The target is an HTH gntR-type domain-containing protein.

Target sequence: MVIEFDPTQPKWTQIADDLRAKIASGEYPPRTLISEVQLERDYGVARITVRKATAALREEGLITTTPGMGSFVAG

Starting nanobody, numbered sequentially along its chain: QVQLVESGGGLVQPGGSLRLSCAASGFTFSKYDTTWVRQAPGKGPEWIAVIFPSRAIGRTDSTKGRFTISRDNAKNTLYLQMTSLKPEDTALYYCAKLSRRGIALDYRGPGTQVTVSS

This is the structural model for those sequences.
């Protein structure tokens, strides 16, 4: 799915919502690599904005980070 | 107590248009992600579009430009405007409420049938 942002709200919260929906729909199945560089390109935002979104998902247990390996959809 | 009731489906010719409605009750409509999902015979469910509390919209590429999700929070109603309908759009269309954190379908409606045929 492709997101259309509401410009009056913070982008990082909307990116987090979109990532949660992609995980819920199965577009991002378990063990999918979550690349910050790719997300930066896909959403057209700075790296720090992507990191705010992925940090929220990590806090919720939706993605996991393996040192030296990267971040992956949990499961 | 949570209810989602779809309407607006029917039989249309290729190239036609339909507007689906989903009347929601039993929850604070504006605070939850809501989505349209379709299921054709013999196929798995396909998420068409989602609208978030922020009013951001996610849409599937397969229907890009033809289907538009929207909602009216004052009327507790979710909409799907469909245009340029094709036979492959034939499916049961239902709306669904995601959980508070947006990580699972919580409740869904019974659906409304859309049939696109000559």
């Amino acid at each position: 799915m492709v997101i259309e942002f509401d410009p009056t709200q913070p982008k990082w919260t909307q990116i987090a919502d979109d990532l949660r929906a992609k995980i819920a729909s199965g577009e991002y199945p378990p063990r999918t690599l979550i690349s910050e560089v790719q997300l930066e390109r896909d959403y057209g935002v700075a790296r720090i904005t992507v990191r705010k979104a992925t940090a929220a998902l990590r806090e919720e247990g939706l993605i996991t980070t393996t040192p030296g390996m990267g971040s992956f959809v949990a499961g | 107590q949570v209810q989602l009731v779809e309407s607006g489906g029917g039989l249309v010719q290729p190239g036609g248009s339909l507007r689906l409605s989903c009347a929601a009750s039993g929850f604070t409509f504006s605070k939850y992600d809501t989505t349209w999902v379709r299921q054709a015979p013999g196929k798995g469910p396909e998420w068409i579009a989602v609208i978030f509390p922020s009013r951001a919209i996610g849409r599937t590429d397969s229907t890009k430009g033809r289907f538009t999700i929207s909602r009216d929070n004052a009327k507790n109603t979710l909409y799907l405007q469909m245009t340029s309908l094709k036979p492959e759009d034939t499916a049961l269309y239902y709306c669904a409420k995601l959980s508070r954190r947006g990580i699972a379908l919580d409740y869904r409606g019974p659906g409304t049938q859309v049939t696109v045929s000559s």

All structures and binding outcomes here are computed predictions, not measurements.

## Candidate 1

What happens when the nanobody takes Arg55 to Gly and Ala56 to Gly in CDR2, with Gly102 to Asn in CDR3?

It is less likely to bind, by the model. Neither version can be placed reliably on the target, so contacts offer no explanation. The starting design remains the parent sequence, on which the next candidate is built.

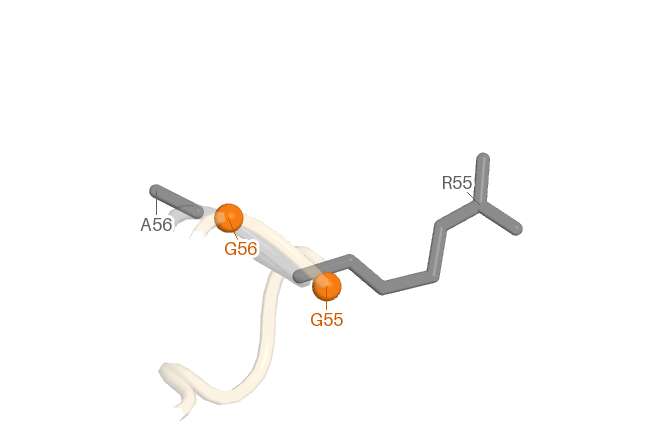
Ala56 to Gly and Arg55 to Gly, with the old binder overlaid on the new pose: old side chains gray, new orange, and no target residue (otherwise blue) near enough to draw. Each close-up shows one of several predicted models, with close polar atoms joined by dashes; the text follows the consensus of the predictions, so the two can differ.

## Candidate 2

What does Gly58 to Ser in CDR2 do?

The model finds this candidate far more likely to bind, and it becomes the parent sequence. A credible pose emerges, with Ser58 against target Ile3 and hydrogen-bonded to target Asp18. Its small hydroxyl side chain probably supplies an anchor that glycine cannot.

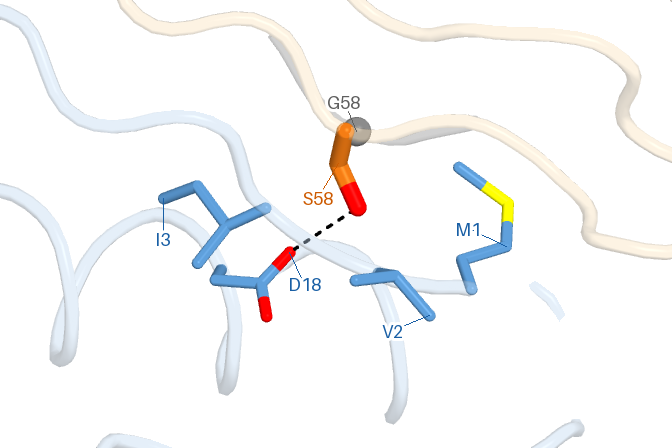
Gly58 to Ser, with target Met1, Val2, Ile3 and Asp18.

## Candidate 3

How do Arg55 to Tyr and Ile57 to Asn in CDR2 fare with Ile103 to Tyr in CDR3?

Predicted binding becomes far less likely, and the swaps are dropped. Each position keeps its target partners: 55 grazes Asp6, 57 bonds to the Glu4 backbone, and 103 meets Arg20 and Leu62. Binder Ala56 loses target Ile3 while binder Val50 gains target Ala21, but these shifts hardly explain so large a decline.

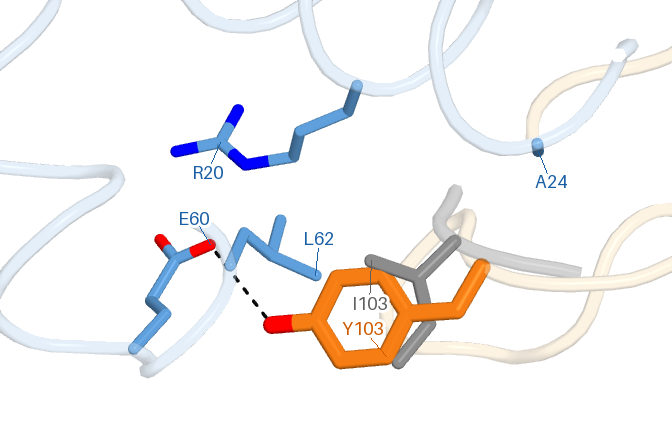
Ile103 to Tyr, with target Arg20, Ala24, Glu60 and Leu62.

## Candidate 4

What follows from Asp33 to His in CDR1?

By the model, the nanobody is less likely to bind, so the parent sequence stands. Asp33 has no lasting partner, whereas His33 rests against target Asp17. Removing a negative charge near an aspartate looks sensible, and the added contact leaves the result unexplained.

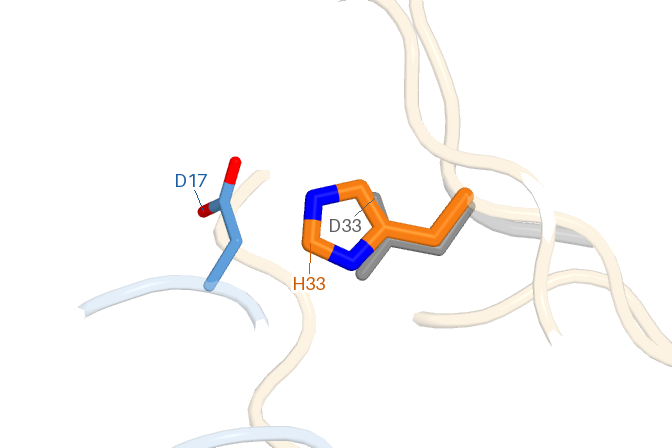
Asp33 to His, with target Asp17.

## Candidate 5

What if Asp33 to His comes with Ala56 to Gly and Ile103 to Leu?

This combination is more likely to bind in the model, and all three swaps carry forward. His33 contacts target Asp17 and Arg20 and hydrogen-bonds to the Asp17 backbone. Gly56 gives up alanine's packing against target Ile3 and Gln14, while Leu103 keeps target Leu62 but loses Arg20.

Binder Phe52 leaves target Ala21 and takes up Ile3 and Gln14, and binder Ser54 reaches target Thr13. Removing the alanine methyl may make room for the aromatic ring, though no single swap can be credited.

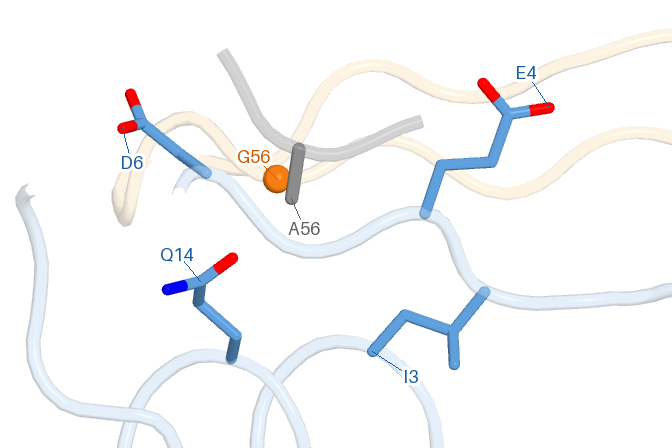
Ala56 to Gly, with target Ile3, Glu4, Asp6 and Gln14.

## Candidate 6

How does Arg55 to Gly fare alone?

Binding is predicted to be more likely, and Gly55 joins the parent sequence. Arg55 forms a salt bridge with target Asp6, a hydrogen bond with Thr8 and a contact with Gln9; glycine only brushes target Asp6 and Gln14. Backbone freedom in CDR2 may outweigh those bonds. Any such benefit seems to depend on context, since candidate 1 also carries this swap.

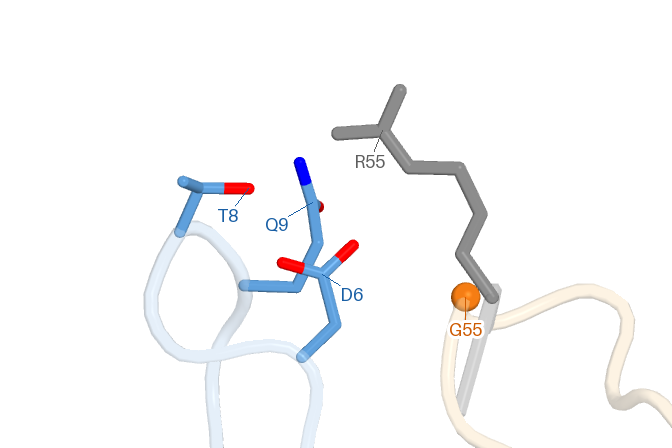
Arg55 to Gly, with target Asp6, Thr8 and Gln9.

## Candidate 7

What comes of Phe52 to Lys, Ser58 to Leu and Arg59 to His, all in CDR2?

The candidate is far less likely to bind, by the model, and is set aside. In the parent sequence, Phe52 covers target Ile3, Gln14, Asp17 and Asp18; Ser58 bonds to target Val2 and Asp18; and Arg59 pairs with the target's Val2 backbone and forms a salt bridge with Glu4. No reliable pose survives, plausibly because a ring, a hydroxyl and a charge pair vanish together.

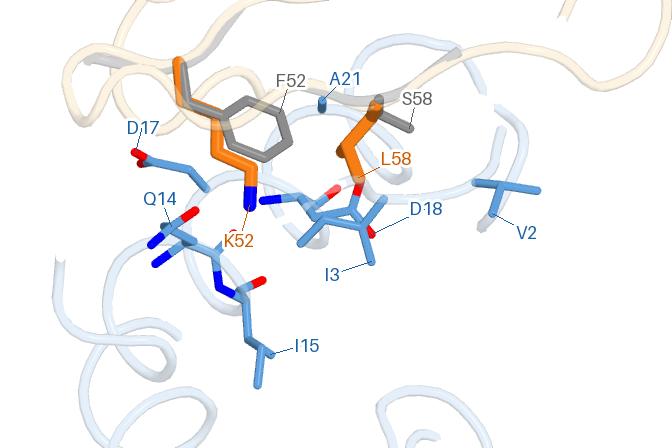
Ser58 to Leu and Phe52 to Lys, overlaid on the earlier pose near target Val2, Ile3, Gln14, Asp17 and Asp18.

## Candidate 8

What is the effect of Arg101 to Leu in CDR3?

The model rates it about as likely to bind, and the parent sequence stays. Arg101 only skims target Arg20, Glu60 and Leu62, while Leu101 lies against Glu60. A hydrocarbon beside an acidic residue probably adds little.

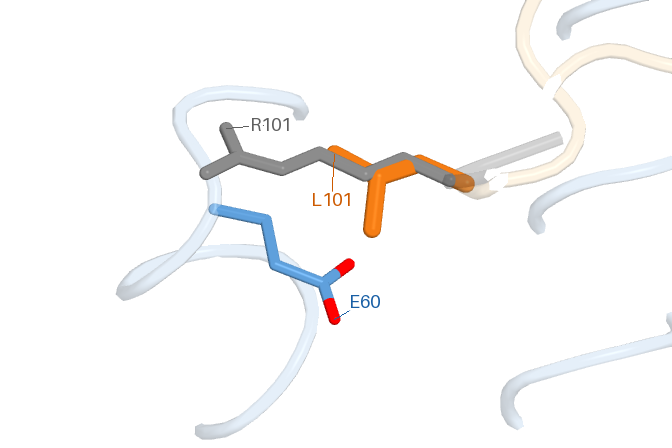
Arg101 to Leu, with target Glu60.

## Candidate 9

How does the nanobody respond to Lys31 to Asp in CDR1, Ser58 to Lys and Gly102 to Thr?

It becomes much less likely to bind in the model, and nothing is kept. Lys58 makes a salt bridge with target Asp18 but lacks serine's hydrogen bond to the target's Val2 backbone. Binder His33 also loses target Asp17 and Arg20. Position 31 has no stable contact either way, and 102 stays marginal. The long lysine may displace the binder despite its complementary charge, though it is not tested alone.

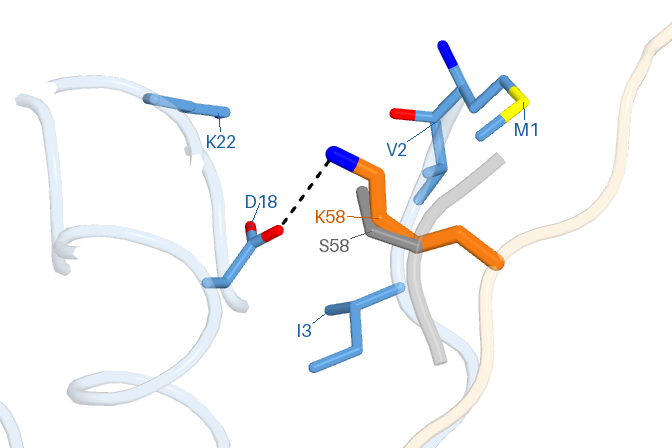
Ser58 to Lys, with target Met1, Val2, Ile3, Asp18 and Lys22.

## Candidate 10

Where does Thr34 to Met in CDR1 lead, together with Arg101 to Leu and Gly102 to Asn?

The result is more likely to bind, by the model, and becomes the parent sequence. Position 34 remains without a steady partner, and 101 and 102 lose their faint contacts. Elsewhere, binder Pro53 meets target Asp17, and binder Arg100 gains a salt bridge with target Glu60, although it also nears the target's positive Arg20. The benefit appears indirect, perhaps through loop shape, and cannot be assigned to one swap.

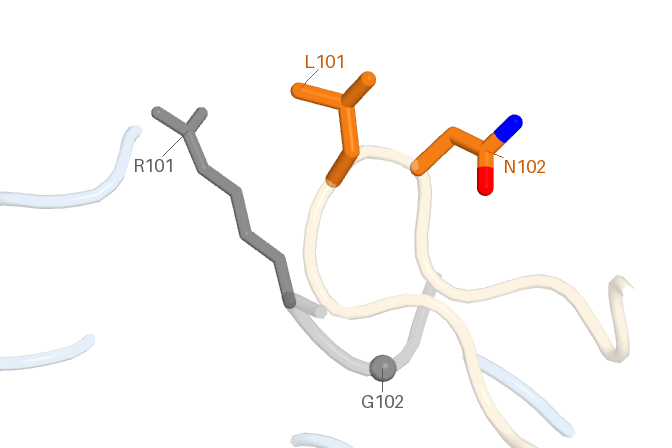
Arg101 to Leu and Gly102 to Asn, with the old binder overlaid on the new pose and no target residue near enough to draw.

## Candidate 11

What do Phe52 to Gln, Gly55 to Lys and Ile57 to Leu do to the design?

They make predicted binding far less likely and are discarded. The nanobody no longer settles into a dependable pose. Glutamine probably cannot replace the broad face that Phe52 lays across the target's strand and helix. Lysine may also restrict the loop near target Asp6, and leucine may alter the fit at target Glu4.

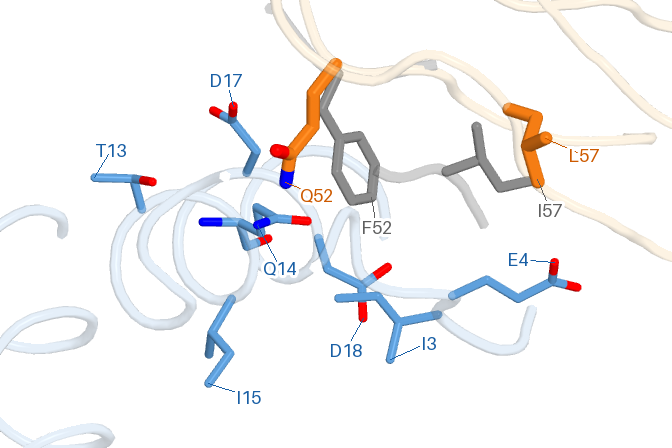
Phe52 to Gln and Ile57 to Leu, overlaid on the earlier pose near target Ile3, Glu4, Gln14, Asp17 and Asp18.

## Candidate 12

What about Ser54 to Asn, Gly56 to Ala and Ser58 to Gly in CDR2?

The model makes this candidate far less likely to bind, leaving the parent sequence in place. Ser54 had hydrogen-bonded to target Asp17 and the Thr13 backbone, and Ser58 to target Asp18 and the Val2 backbone. No trustworthy pose remains. Losing both hydroxyls is a plausible cause, and the restored methyl at 56 may contribute.

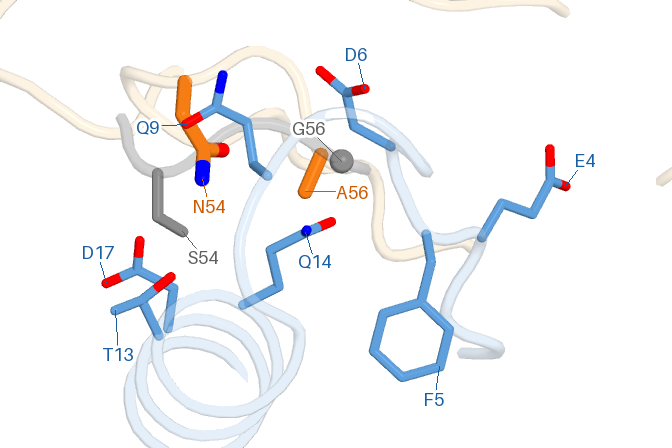
Ser54 to Asn and Gly56 to Ala, overlaid on the earlier pose near target Glu4, Asp6, Thr13, Gln14 and Asp17.

## Candidate 13

How do Phe29 to Ile, Lys31 to Asp and His33 to Tyr in CDR1 turn out?

Binding is much less likely, by the model, and none is retained. Positions 29 and 31 have no lasting target contact before or after. Tyr33 still meets target Asp17 and Arg20, but its hydrogen bond moves from the backbone of Asp17 to the side chain. Binder Pro53, Ser54 and Leu98 lose their packing with target Asp17, Gln14 and Ala24, respectively. The larger ring may push the surfaces apart, or the other swaps may reshape CDR1.

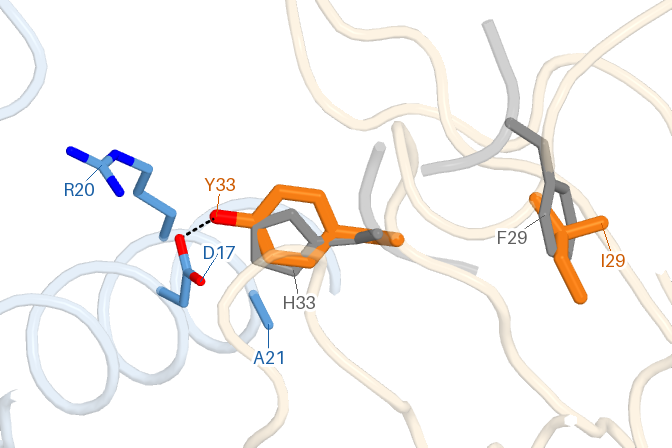
His33 to Tyr and Phe29 to Ile, with target Asp17, Arg20 and Ala21.

## Candidate 14

What results from Ile57 to Tyr?

The predicted likelihood of binding is essentially unchanged, and Ile57 stays. Both residues lie against target Glu4 and share a backbone hydrogen bond with it, which probably explains the tolerance: that bond needs no particular side chain. Binder Ser58 loses its bond to target Val2, and binder Arg100 loses both attraction to target Glu60 and repulsion from Arg20, with no clear net cost.

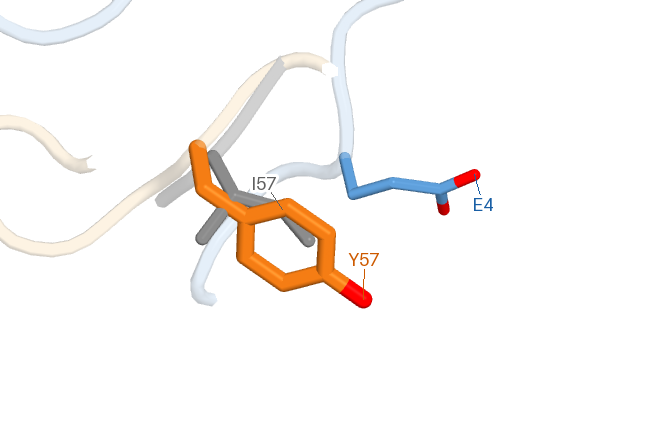
Ile57 to Tyr, with target Glu4.

## Candidate 15

How does the design fare with Ser54 to Thr?

It is far less likely to bind, according to the model, so serine is kept. Ser54 nestles against target Thr13 and Gln14, bonding to the Thr13 backbone and, through both its own backbone and side chain, to target Asp17. Threonine retains a hydroxyl yet yields no convincing pose. Its extra methyl probably crowds this site or strains the loop.

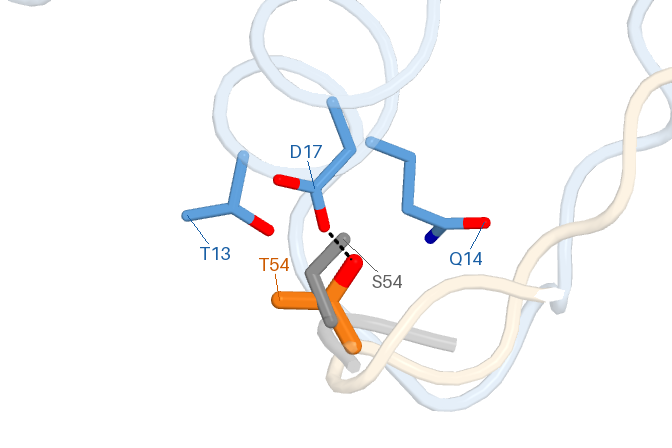
Ser54 to Thr, with target Thr13, Gln14 and Asp17.

## Candidate 16

What happens with Pro53 to Val, Ser58 to Tyr and Leu103 to Tyr?

Modelled binding becomes far less likely, and the parent sequence holds. Pro53 had rested on target Asp17, Ser58 had bonded to target Val2 and Asp18, and Leu103 had fitted among target Arg20, Ile23, Ala24 and Leu62. The candidate cannot be placed with confidence. The tyrosines may be too bulky, and losing proline may loosen CDR2.

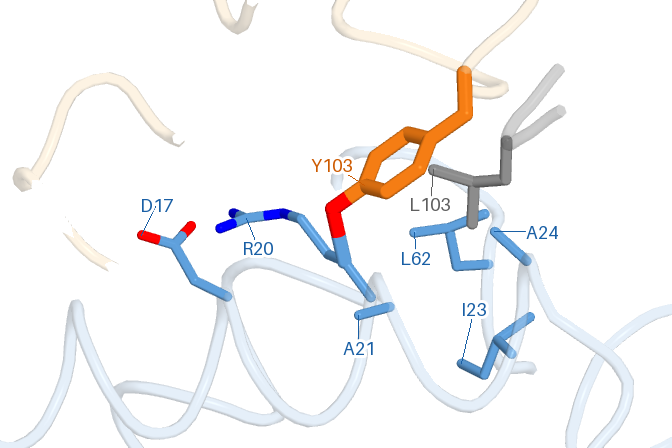
Leu103 to Tyr, with target residues including Arg20, Ile23, Ala24 and Leu62.

## Candidate 17

What does Val50 to Phe in CDR2 bring?

The nanobody is less likely to bind, by the model, and Val50 remains. Phenylalanine keeps valine's contacts with target Met1 and Ala21 and adds Ser25, while binder Arg59 gains packing against target Glu4. However, binder Trp47 loses target Ala24, and binder Ser58 loses its hydrogen bonds to target Val2 and Asp18. The ring seems to gain contact at its neighbours' expense.

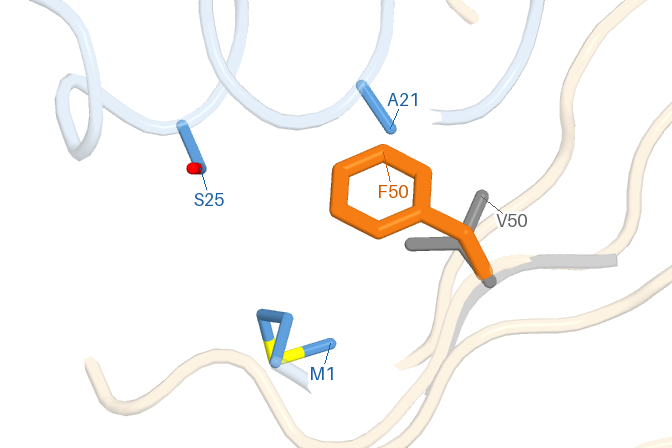
Val50 to Phe, with target Met1, Ala21 and Ser25.

## The resulting design

Candidate 10 is the best overall, predicted to be far more likely to bind than the start. It carries Asp33 to His, Thr34 to Met, Arg55 to Gly, Ala56 to Gly, Gly58 to Ser, Arg101 to Leu, Gly102 to Asn and Ile103 to Leu.

Final sequence: QVQLVESGGGLVQPGGSLRLSCAASGFTFSKYHMTWVRQAPGKGPEWIAVIFPSGGISRTDSTKGRFTISRDNAKNTLYLQMTSLKPEDTALYYCAKLSRLNLALDYRGPGTQVTVSS

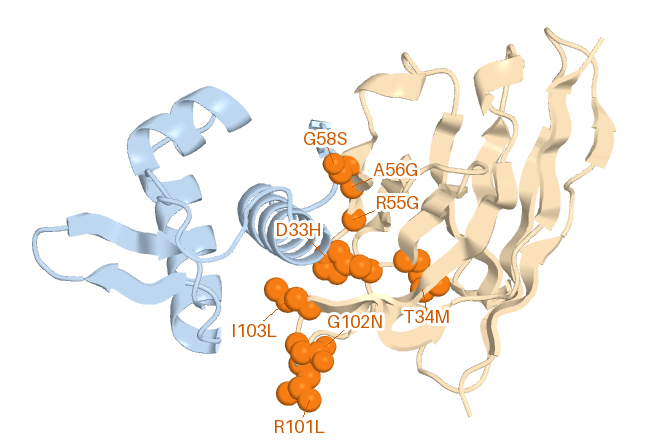
The final complex, with the target pale blue, the binder pale orange and side chains that differ from the start as orange spheres.

The predictions favor a binder whose CDR2 grips both the target's N-terminal strand and the adjacent helix. Binder positions 57 and 59 pair through their backbones with target Glu4 and Val2, and 57 accepts Ile or Tyr. Small serines at 54 and 58 bond to target Asp17 and Asp18, aromatic Phe52 spans strand and helix, and glycine suits 55 and 56 in this setting.

Around that core, the favored design places His33 at target Asp17, compact Val50 at target Ala21, and Arg100 at target Glu60. Framework Trp47 and CDR3 Leu98 and Leu103 provide hydrophobic cover around target Ala24.

The predictions argue against extra bulk at binder positions 50 and 54. On the weaker evidence of combined swaps, they also disfavor large residues at 58, polar replacements for Phe52, and tyrosine at 33 or 103. An added contact or salt bridge seems worth little if it disturbs the hydrogen bonds around it.